# Side-chain swaps in a nanobody against a virulence factor domain-containing protein

The target is a virulence factor domain-containing protein from Actinomycetota.

Target sequence: MATYQILYWDAIPVGVKATRDGRRGRVRKHLSSRFQIAVDAVATATGRTGEQTYMAGWSWGEPAEEPGDPRQVADRVVERLEADYPPRRLSDLRRSIIAAHRRGLNHREPG

Starting nanobody, numbered sequentially along the chain: QVQLVESGGGLVQPGRSLRLSCAASGYNLSYGITAWYRQAPGKQRELVASIIGGGHTNYADSVKGRFTISRDNGKNTVYLQMNSLKPEDTAVYYCNVMNPLYWGQGTQVTVSS

The predicted pose of the binder on its target:
């Protein structure tokens, strides 16, 4: 059994870390570059390109466990994420994040 | 399998220049955020400069006007040009991508008379 977490930028998955029994030697793996391209596009469209605003986008998902060693688990989780986000779904997600951000700006406190 | 290899550090006199390089394998530096951090003895690590996929750059106030971050996508390498070096710039400089995911081993920069 290995424990893993997915790395997100906003709602976009970008990477995985996996470890066994909390040991050092954690395996780290990133998704294909189309996910980082989507992050860059969202960051640009929402003005989150500054040091603090870009860095604030990172978050780790909830820990989960799967059978296998850390490399096997990281590979399987990355493969599953790649399959779950074909190009159209990733494009829709990118647009959804931008739209939600714009709704947040338009939902300002009235004077 | 991601490797970030920093090079170009050394001992230099105040007022001189150094150029650090971060060469990546297993990761495409054209996308996402690549950053240089530094850590002096007894101090917390601090962000020095960053560049994102669209080319936007950011700098710590203490290095603005003296340091320049740049990227060569053909060589998959990010640079930190450090001009007008001061003793306070003495630190180990680290290359970072996808904070908190990938870090280099660091390169020492020492600025001393």
């Amino acid at each position: 059994m290995a424990t893993y977490q997915i790395l997100y930028w906003d709602a976009i998955p970008v990477g995985v870390k996996a470890t066994r029994d909390g040991r050092r030697g954690r395996v780290r793996k990133h998704l294909s570059s189309r996910f980082q391209i989507a992050v860059d596009a969202v960051a640009t469209a929402t003005g989150r390109t500054g040091e603090q605003t870009y860095m604030a986008g990172w978050s780790w998902g909830e820990p989960a466990e799967e059978p296998g060693d850390p490399r096997q688990v990281a590979d399987r989780v990355v493969e599953r994420l790649e399959a779950d986000y074909p190009p159209r779904r990733l494009s829709d997600l990118r647009r959804s994040i931008i739209a939600a951000h714009r709704r947040g700006l338009n939902h300002r406190e009235p004077g | 399998q991601v490797q970030l290899v920093e090079s170009g550090g050394g001992l230099v006199q105040p007022g001189r220049s150094l150029r650090l390089s971060c060469a990546a394998s297993g990761y495409n530096l054209s996308y996402g955020i690549t950053a240089w951090y530094r850590q002096a003895p007894g101090k917390q690590r601090e962000l020095v400069a960053s560049i994102i996929g669209g080319g936007h750059t950011n700098y710590a106030d203490s290095v603005k006007g003296r340091f320049t971050i740049s990227r060569d996508n053909g060589k998959n390498t990010v640079y930190l040009q450090m001009n007008s070096l001061k003793p306070e710039d003495t630190a180990v400089y680290y290359c970072n991508v996808m904070n908190p995911l990938y870090w280099g081993q660091g390169t020492q920069v020492t600025v001393s008379s």

All structures and binding effects here are computed, and however reasonable they look, none has been measured.

## Tyr27Glu, Ile52Tyr and Leu101Trp

With the starting nanobody as the reference, what comes of an acid in CDR1 and aromatic rings in CDR2 and CDR3?

Result: The mutant ranks far worse. In the reference, Tyr27 rests on the target's His30, Ile52 on its Thr49 and Tyr54, and Leu101 on its Leu7, Arg28 and Trp60. The mutant has no reliable pose, so no single swap can be blamed.

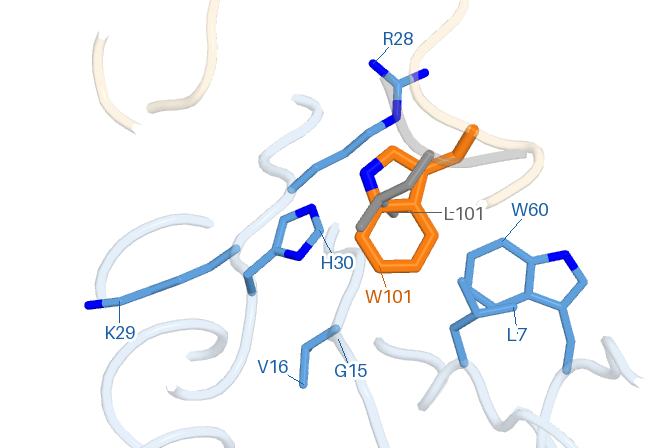
Leu101Trp near the target's Leu7, Arg28 and Trp60, with the old side chain gray, the new one orange and target residues blue. These views use one predicted model apiece and draw its polar contacts as dashes; the description keeps to bonds found in a majority of the models.

## Leu101Phe

What if CDR3's Leu101 alone becomes phenylalanine?

Result: The predicted effect is positive, and this mutant becomes the reference. Phe101 keeps leucine's packing against the target's Leu7, Arg28 and Trp60 and also reaches its Gly15 and Val16. The flat ring probably covers this largely nonpolar strand surface better, outweighing a lost backbone hydrogen bond to Arg28 and the lost contact between binder Met98 and target Trp58.

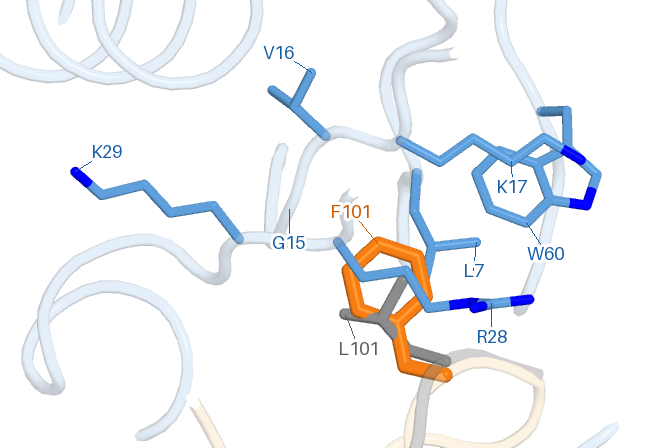
Leu101Phe beside the target's Leu7, Gly15, Val16, Arg28 and Trp60.

## Asn99Ser

Does a shorter polar side chain at this CDR3 position matter?

Result: The ranking is essentially unchanged, and Asn99 stays. Asparagine touches the target's Met55 and makes a backbone hydrogen bond to its Trp58, whereas serine simply packs against Trp58. The two arrangements appear about equivalent.

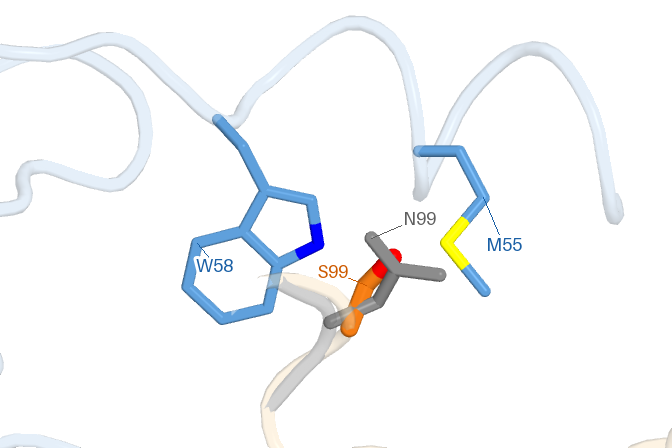
Asn99Ser with the target's Met55 and Trp58.

## Tyr27Arg, Gly53Ser and Tyr102Arg

How do arginines in CDR1 and CDR3 fare alongside a serine in CDR2?

Result: The predicted effect is strongly negative, and no convincing pose emerges. In the reference, both tyrosines lie against the target's His30, Tyr102 also hydrogen-bonds to it and packs on target Arg28, and Gly53 grazes target Asp40. New positive charge near Arg28 may be unwelcome, though that is not tested separately.

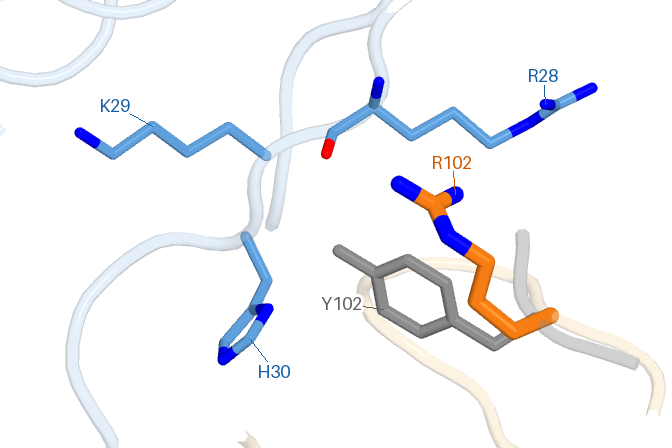
Tyr102Arg laid onto the earlier pose, by the target's Arg28, Lys29 and His30.

## Ile52Ser, Asn58Arg and Asn99Ile

What follows from making CDR2 more polar and CDR3 greasier?

Result: This mutant ranks much worse and finds no dependable pose. The swaps remove Ile52, which packs on the target's Thr49 and Tyr54; Asn58, which hydrogen-bonds to the Thr49 backbone; and Asn99, which lies by target Met55 and Trp58. Their separate costs are unknown.

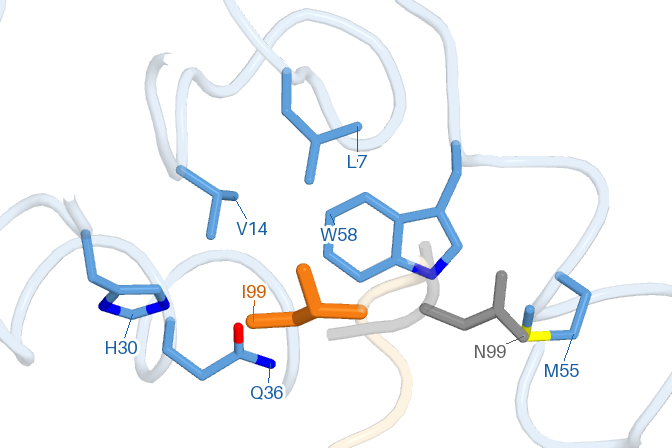
Asn99Ile near the target's Met55 and Trp58.

## Gly32Gln and His56Tyr

Is there room for larger side chains in CDR1 and CDR2?

Result: The predicted effect is large and negative. Gly32's backbone hydrogen bond to the target's Asp40 gives way to Gln32 packing on its Gln36, while Tyr56 meets target Thr49 as histidine did. Binder Gly53 picks up a bond to Asp40, but binder Gly26 loses its own to target His30. Glycine may let CDR1 sit closer to the helix.

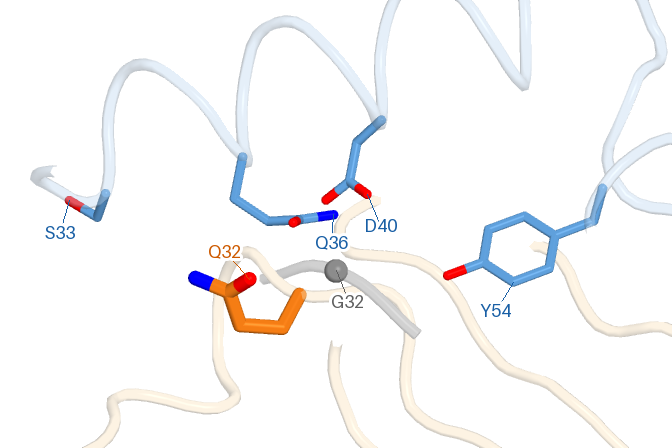
Gly32Gln with the target's Ser33, Gln36, Asp40 and Tyr54.

## Ile33Leu, Phe101His and Tyr102His

Can histidines replace two CDR3 rings while CDR1 takes a leucine?

Result: The mutant ranks far worse. Leu33 keeps isoleucine's contact with the target's Tyr54, but the pose shifts. His101 leaves the patch around target Leu7 and Trp60 for Met55, and His102 holds nothing steadily where tyrosine engaged target Arg28 and His30. Smaller, more polar rings plausibly anchor CDR3 less well.

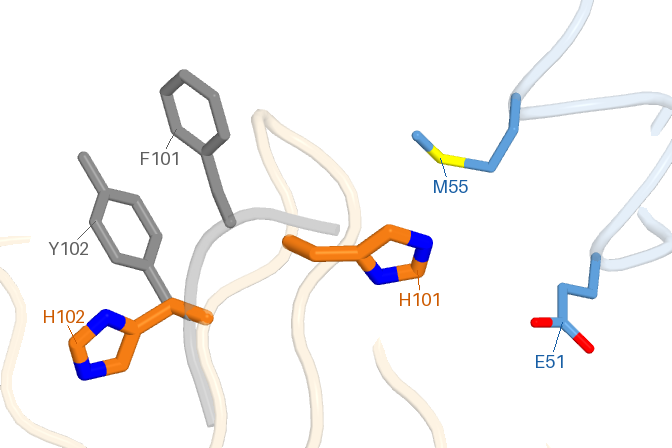
Phe101His and Tyr102His by the target's Glu51 and Met55, with the old binder laid onto the new pose.

## Tyr31Phe and Asn58Ala

What happens when CDR1 gives up a hydroxyl and CDR2 an amide?

Result: The predicted effect is neutral, and neither swap is kept. Phe31 still covers the target's Ser33 and Ile37, though no longer Gln36. Ala58 loses the hydrogen bond to the target's Thr49 backbone but packs on its Gly50 and Glu51. Neither polar group seems essential.

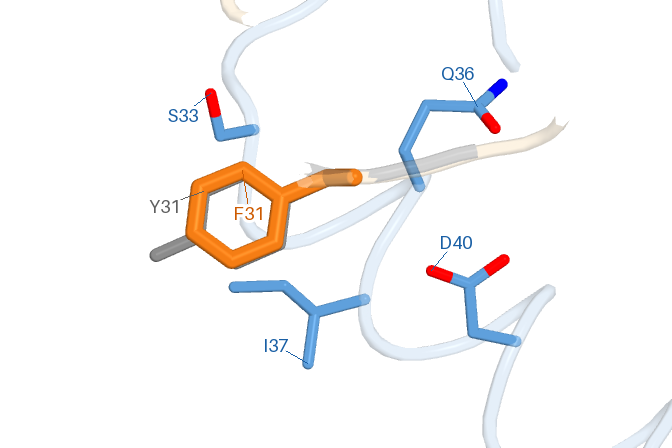
Tyr31Phe against the target's Ser33, Gln36, Ile37 and Asp40.

## Tyr31Leu and Ile33Met

How does CDR1 take to this pair of flexible, nonpolar side chains?

Result: The mutant ranks worse. Like their predecessors, Leu31 touches the target's Ser33, Gln36 and Ile37, and Met33 its Tyr54. Binder Gly26 loses its bond to target His30, but that also happens in the neutral Tyr31Phe and Asn58Ala mutant, so the contacts leave the decline unexplained.

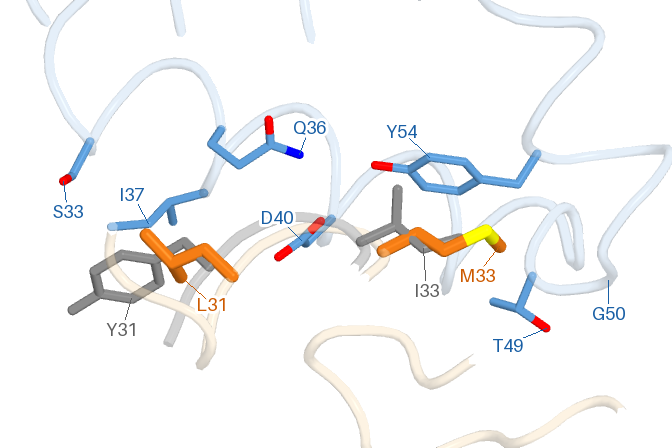
Tyr31Leu and Ile33Met with the target's Ser33, Gln36, Ile37 and Tyr54.

## Asn28Leu and Tyr31Pro

What do a leucine and a rigid proline do to CDR1?

Result: The mutant ranks about level with the reference, which stays. Binder residue 28 only brushes the target's Ser33 either way. Pro31 keeps tyrosine's contacts with target Gln36 and Ile37 and drops Ser33, suggesting that this position does not require an aromatic ring.

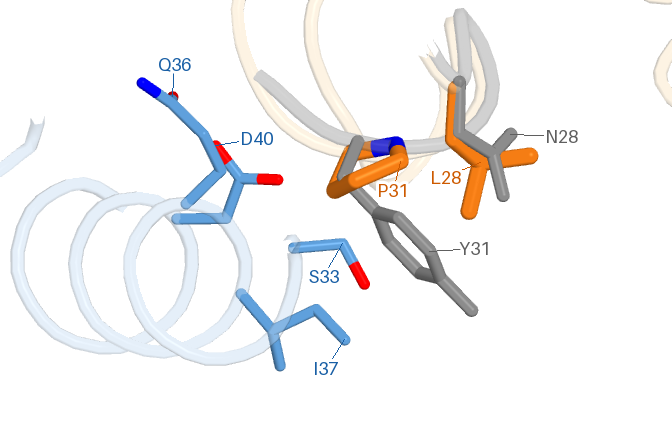
Tyr31Pro and Asn28Leu near the target's Ser33, Gln36 and Ile37.

## Tyr27Pro and Phe101Tyr

And a proline earlier in CDR1, paired with an added hydroxyl in CDR3?

Result: The predicted effect is sharply negative. Tyr27's ring no longer exists to pack on the target's His30, and the residue covering target Leu7, Val16 and Trp60 becomes more polar. Without a trustworthy pose, either swap could be responsible.

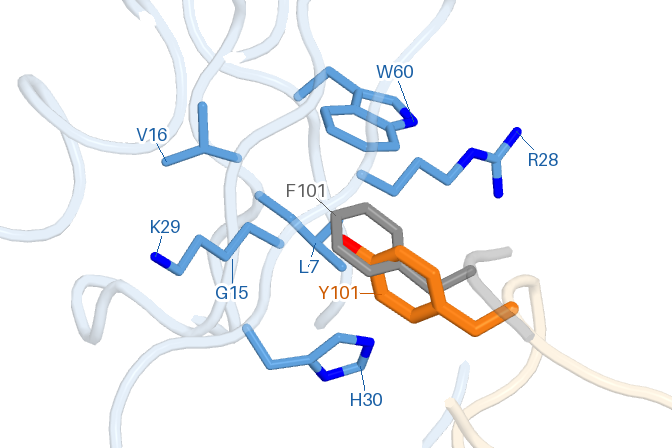
Phe101Tyr near the target's Leu7, Val16, Arg28 and Trp60.

## Asn58Tyr and Phe101Tyr

How does the same CDR3 swap fare with a tyrosine in CDR2?

Result: This mutant ranks far worse. Tyr101 keeps phenylalanine's packing and adds hydrogen bonds to the backbone of target Val16, Lys17 and Lys29. Tyr58 trades asparagine's hold on target Thr49 and Gly50 for contact with Glu51. Burying a hydroxyl may cost more than its bonds repay, or Tyr58 may be too bulky.

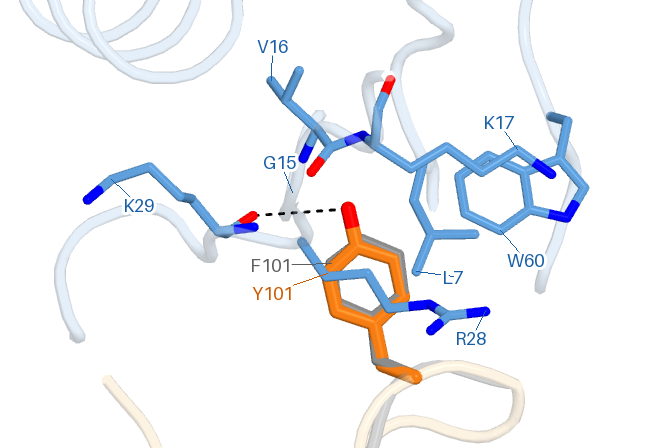
Phe101Tyr with the target's Val16, Lys17, Lys29 and Trp60.

## Tyr27Ser and Asn99Ile

What about a small side chain in CDR1 and a branched one in CDR3?

Result: The predicted effect is heavily negative, with no credible pose. The ring beside the target's His30 is gone, as is the asparagine by its Met55 and Trp58. Every mutant that replaces Tyr27 or carries Ile99 loses its pose, although always with other swaps present.

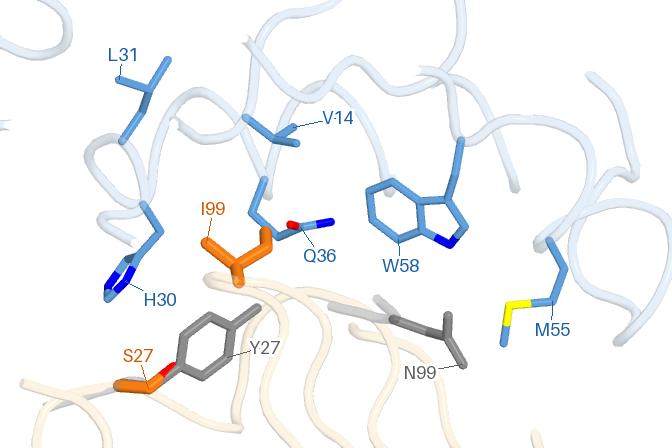
Asn99Ile and Tyr27Ser laid onto the earlier pose, near the target's His30, Met55 and Trp58.

## His56Asp and Met98Trp

Can CDR2 accept an acid while CDR3 takes the largest ring?

Result: The mutant ranks much worse. Met98 lies on the target's Val14 and His30, but Trp98 sits instead by its Gly50, Glu51, Tyr54 and Met55. Asp56 loses histidine's contact with target Thr49, and binder Ile52 lets go of Thr49 and Tyr54. Tryptophan may not fit methionine's site, and its new contacts do not rescue the pair.

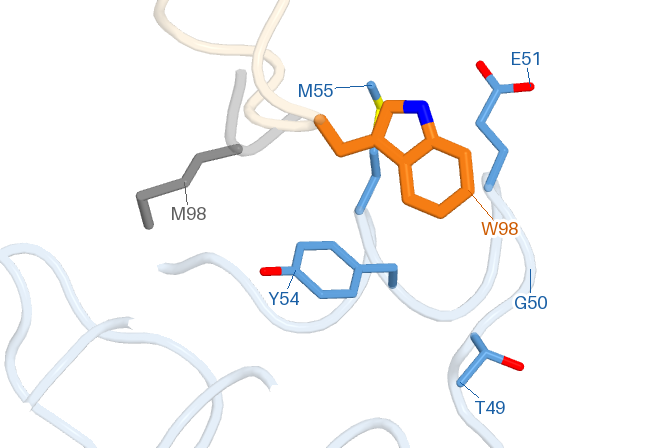
Met98Trp by the target's Glu51, Tyr54 and Met55, with the old binder laid onto the new pose.

## Gly26Ser, Gly32Val and Asn58Asp

What if two CDR1 glycines gain side chains and CDR2 gains a charge?

Result: The predicted effect is strongly negative. The pose moves, and the glycines' backbone bonds to the target's His30 and Asp40 disappear. Ser26 just grazes target Ser33, Val32 leans on its Gln36 and Ile37, and Asp58 has no stable partner. Crowding at position 32, or repulsion between Asp58 and target Glu51, could contribute.

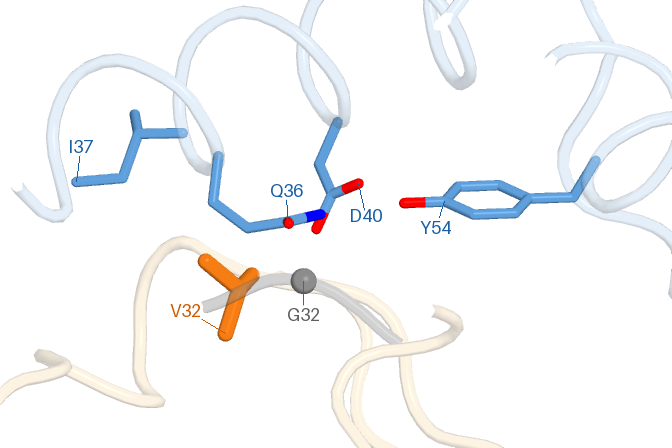
Gly32Val with the target's Gln36, Ile37, Asp40 and Tyr54.

## Tyr31Phe and Ile33Arg

What comes of placing a phenylalanine and a long cation in CDR1?

Result: The mutant ranks better and becomes the reference. Ile33 touched only the target's Tyr54, whereas Arg33 packs along Tyr54 and Met55 and forms a salt bridge with its Glu51. Binder Ser50 and Asn58 gain hydrogen bonds to Glu51 too. Phe31 stays on target Ser33 and Ile37; since it was part of a neutral pair earlier, arginine is the likelier cause.

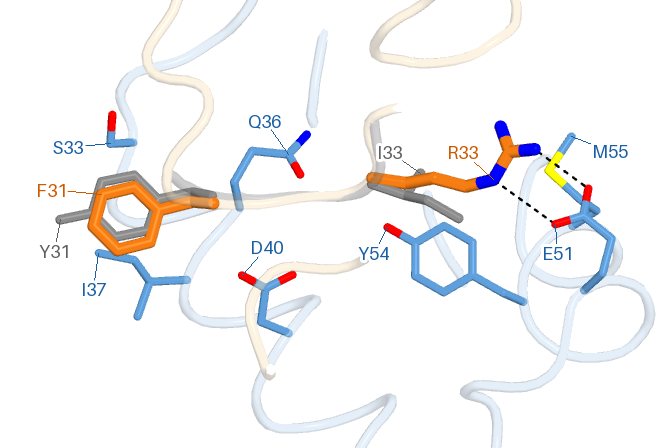
Tyr31Phe and Ile33Arg with the target's Ser33, Ile37, Glu51, Tyr54 and Met55.

## Ile52Leu, Gly54Ser and Tyr102Phe

How do two modest CDR2 swaps combine with removing a CDR3 hydroxyl?

Result: The predicted effect is positive, and all three swaps enter the reference. Leu52 keeps isoleucine's contacts with the target's Thr49 and Tyr54, and Ser54 lightly touches its Thr44, where glycine had no steady contact. Phe102 gives up tyrosine's hydrogen bonds to target His30 but packs against both His30 and Arg28. Packing may matter more than those bonds, though no swap can be credited individually.

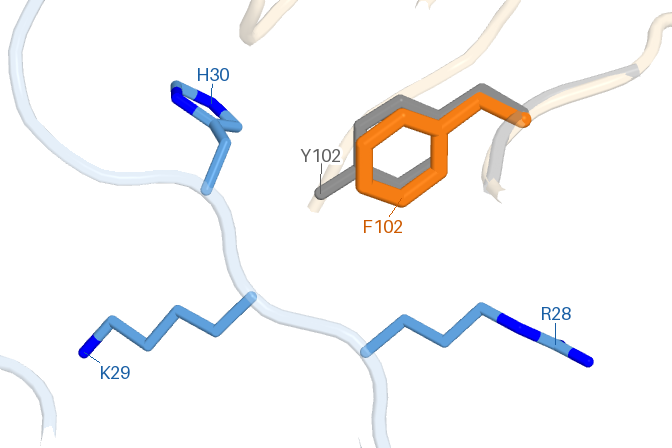
Tyr102Phe beside the target's Arg28, Lys29 and His30.

## Phe31Tyr and Phe101Leu

What happens when these CDR1 and CDR3 positions return to their starting residues?

Result: The mutant ranks far worse. Tyr31 meets the target's Ser33 and Ile37 just as phenylalanine does. Leu101 regains its backbone bond to target Arg28 but no longer reaches Gly15, Val16 or Lys17. Given the earlier gain from Leu101Phe alone, that lost coverage is the probable cause.

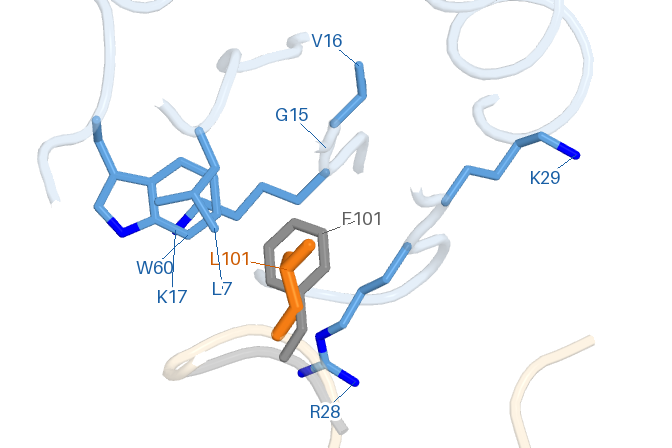
Phe101Leu with the target's Gly15, Val16, Lys17, Arg28 and Trp60.

## Phe31Lys and Met98Leu

Does a lysine in CDR1 go with a leucine in CDR3?

Result: The predicted effect is large and negative. Lys31 still touches the target's Ser33 and Ile37, and Leu98 adds its Gln36 and Trp58 to methionine's Val14 and His30. However, binder Gly32 loses its bond to target Asp40, which passes to Gly53, and binder Arg33 and Ser50 lose contact with target Met55 and Glu51, respectively. Either swap may be unsettling its neighbors.

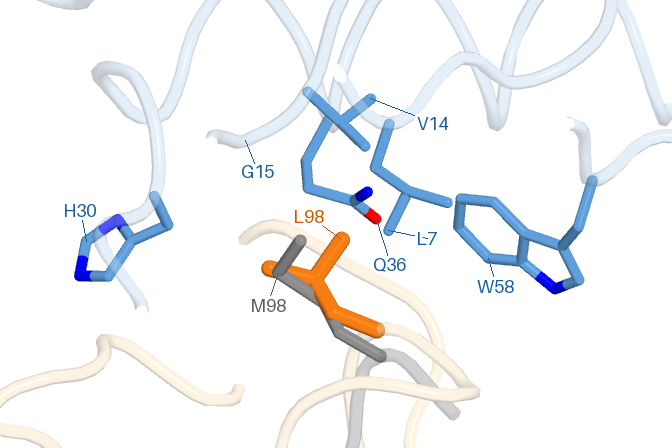
Met98Leu among the target's Val14, His30, Gln36 and Trp58.

## What this target wants from a binder

The best design carries Tyr31Phe, Ile33Arg, Ile52Leu, Gly54Ser, Leu101Phe and Tyr102Phe. It ranks far better than the start, and its interface is predicted with confidence.

Final sequence: QVQLVESGGGLVQPGRSLRLSCAASGYNLSFGRTAWYRQAPGKQRELVASILGSGHTNYADSVKGRFTISRDNGKNTVYLQMNSLKPEDTAVYYCNVMNPFFWGQGTQVTVSS

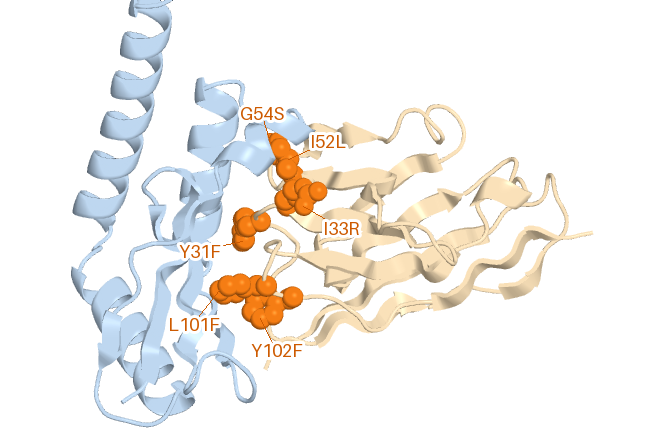
The final complex, with the target pale blue, the binder pale orange and side chains that differ from the start as orange spheres.

On the target's strands, the predictions favor a largely nonpolar CDR3. The clearest preference is for Phe101, spread across target Leu7, Gly15, Val16, Lys17, Arg28 and Trp60. Beside it, Pro100 meets Leu7 and Trp60, Met98 meets Val14 and His30, and Phe102 lies on Arg28 and His30.

Around the target's Glu51 and Tyr54, they favor Arg33, which offers both a long packing surface and a positive charge, supported by hydrogen bonds from binder Ser50 and Asn58 and packing from Leu52. In CDR1, they favor keeping Tyr27 against target His30, and Gly26 and Gly32 for backbone bonds to His30 and Asp40. Binder positions 31, 58 and 99 tolerate some uncharged replacements.

The predictions disfavor mutants with leucine, tryptophan or polar rings at 101, replacements for Tyr27, Gly32 or Met98, isoleucine at 99, or acids at 56 and 58. Most of these warnings come from combined swaps and are tentative. Extra contacts alone do not ensure a better ranking, particularly when established ones are displaced.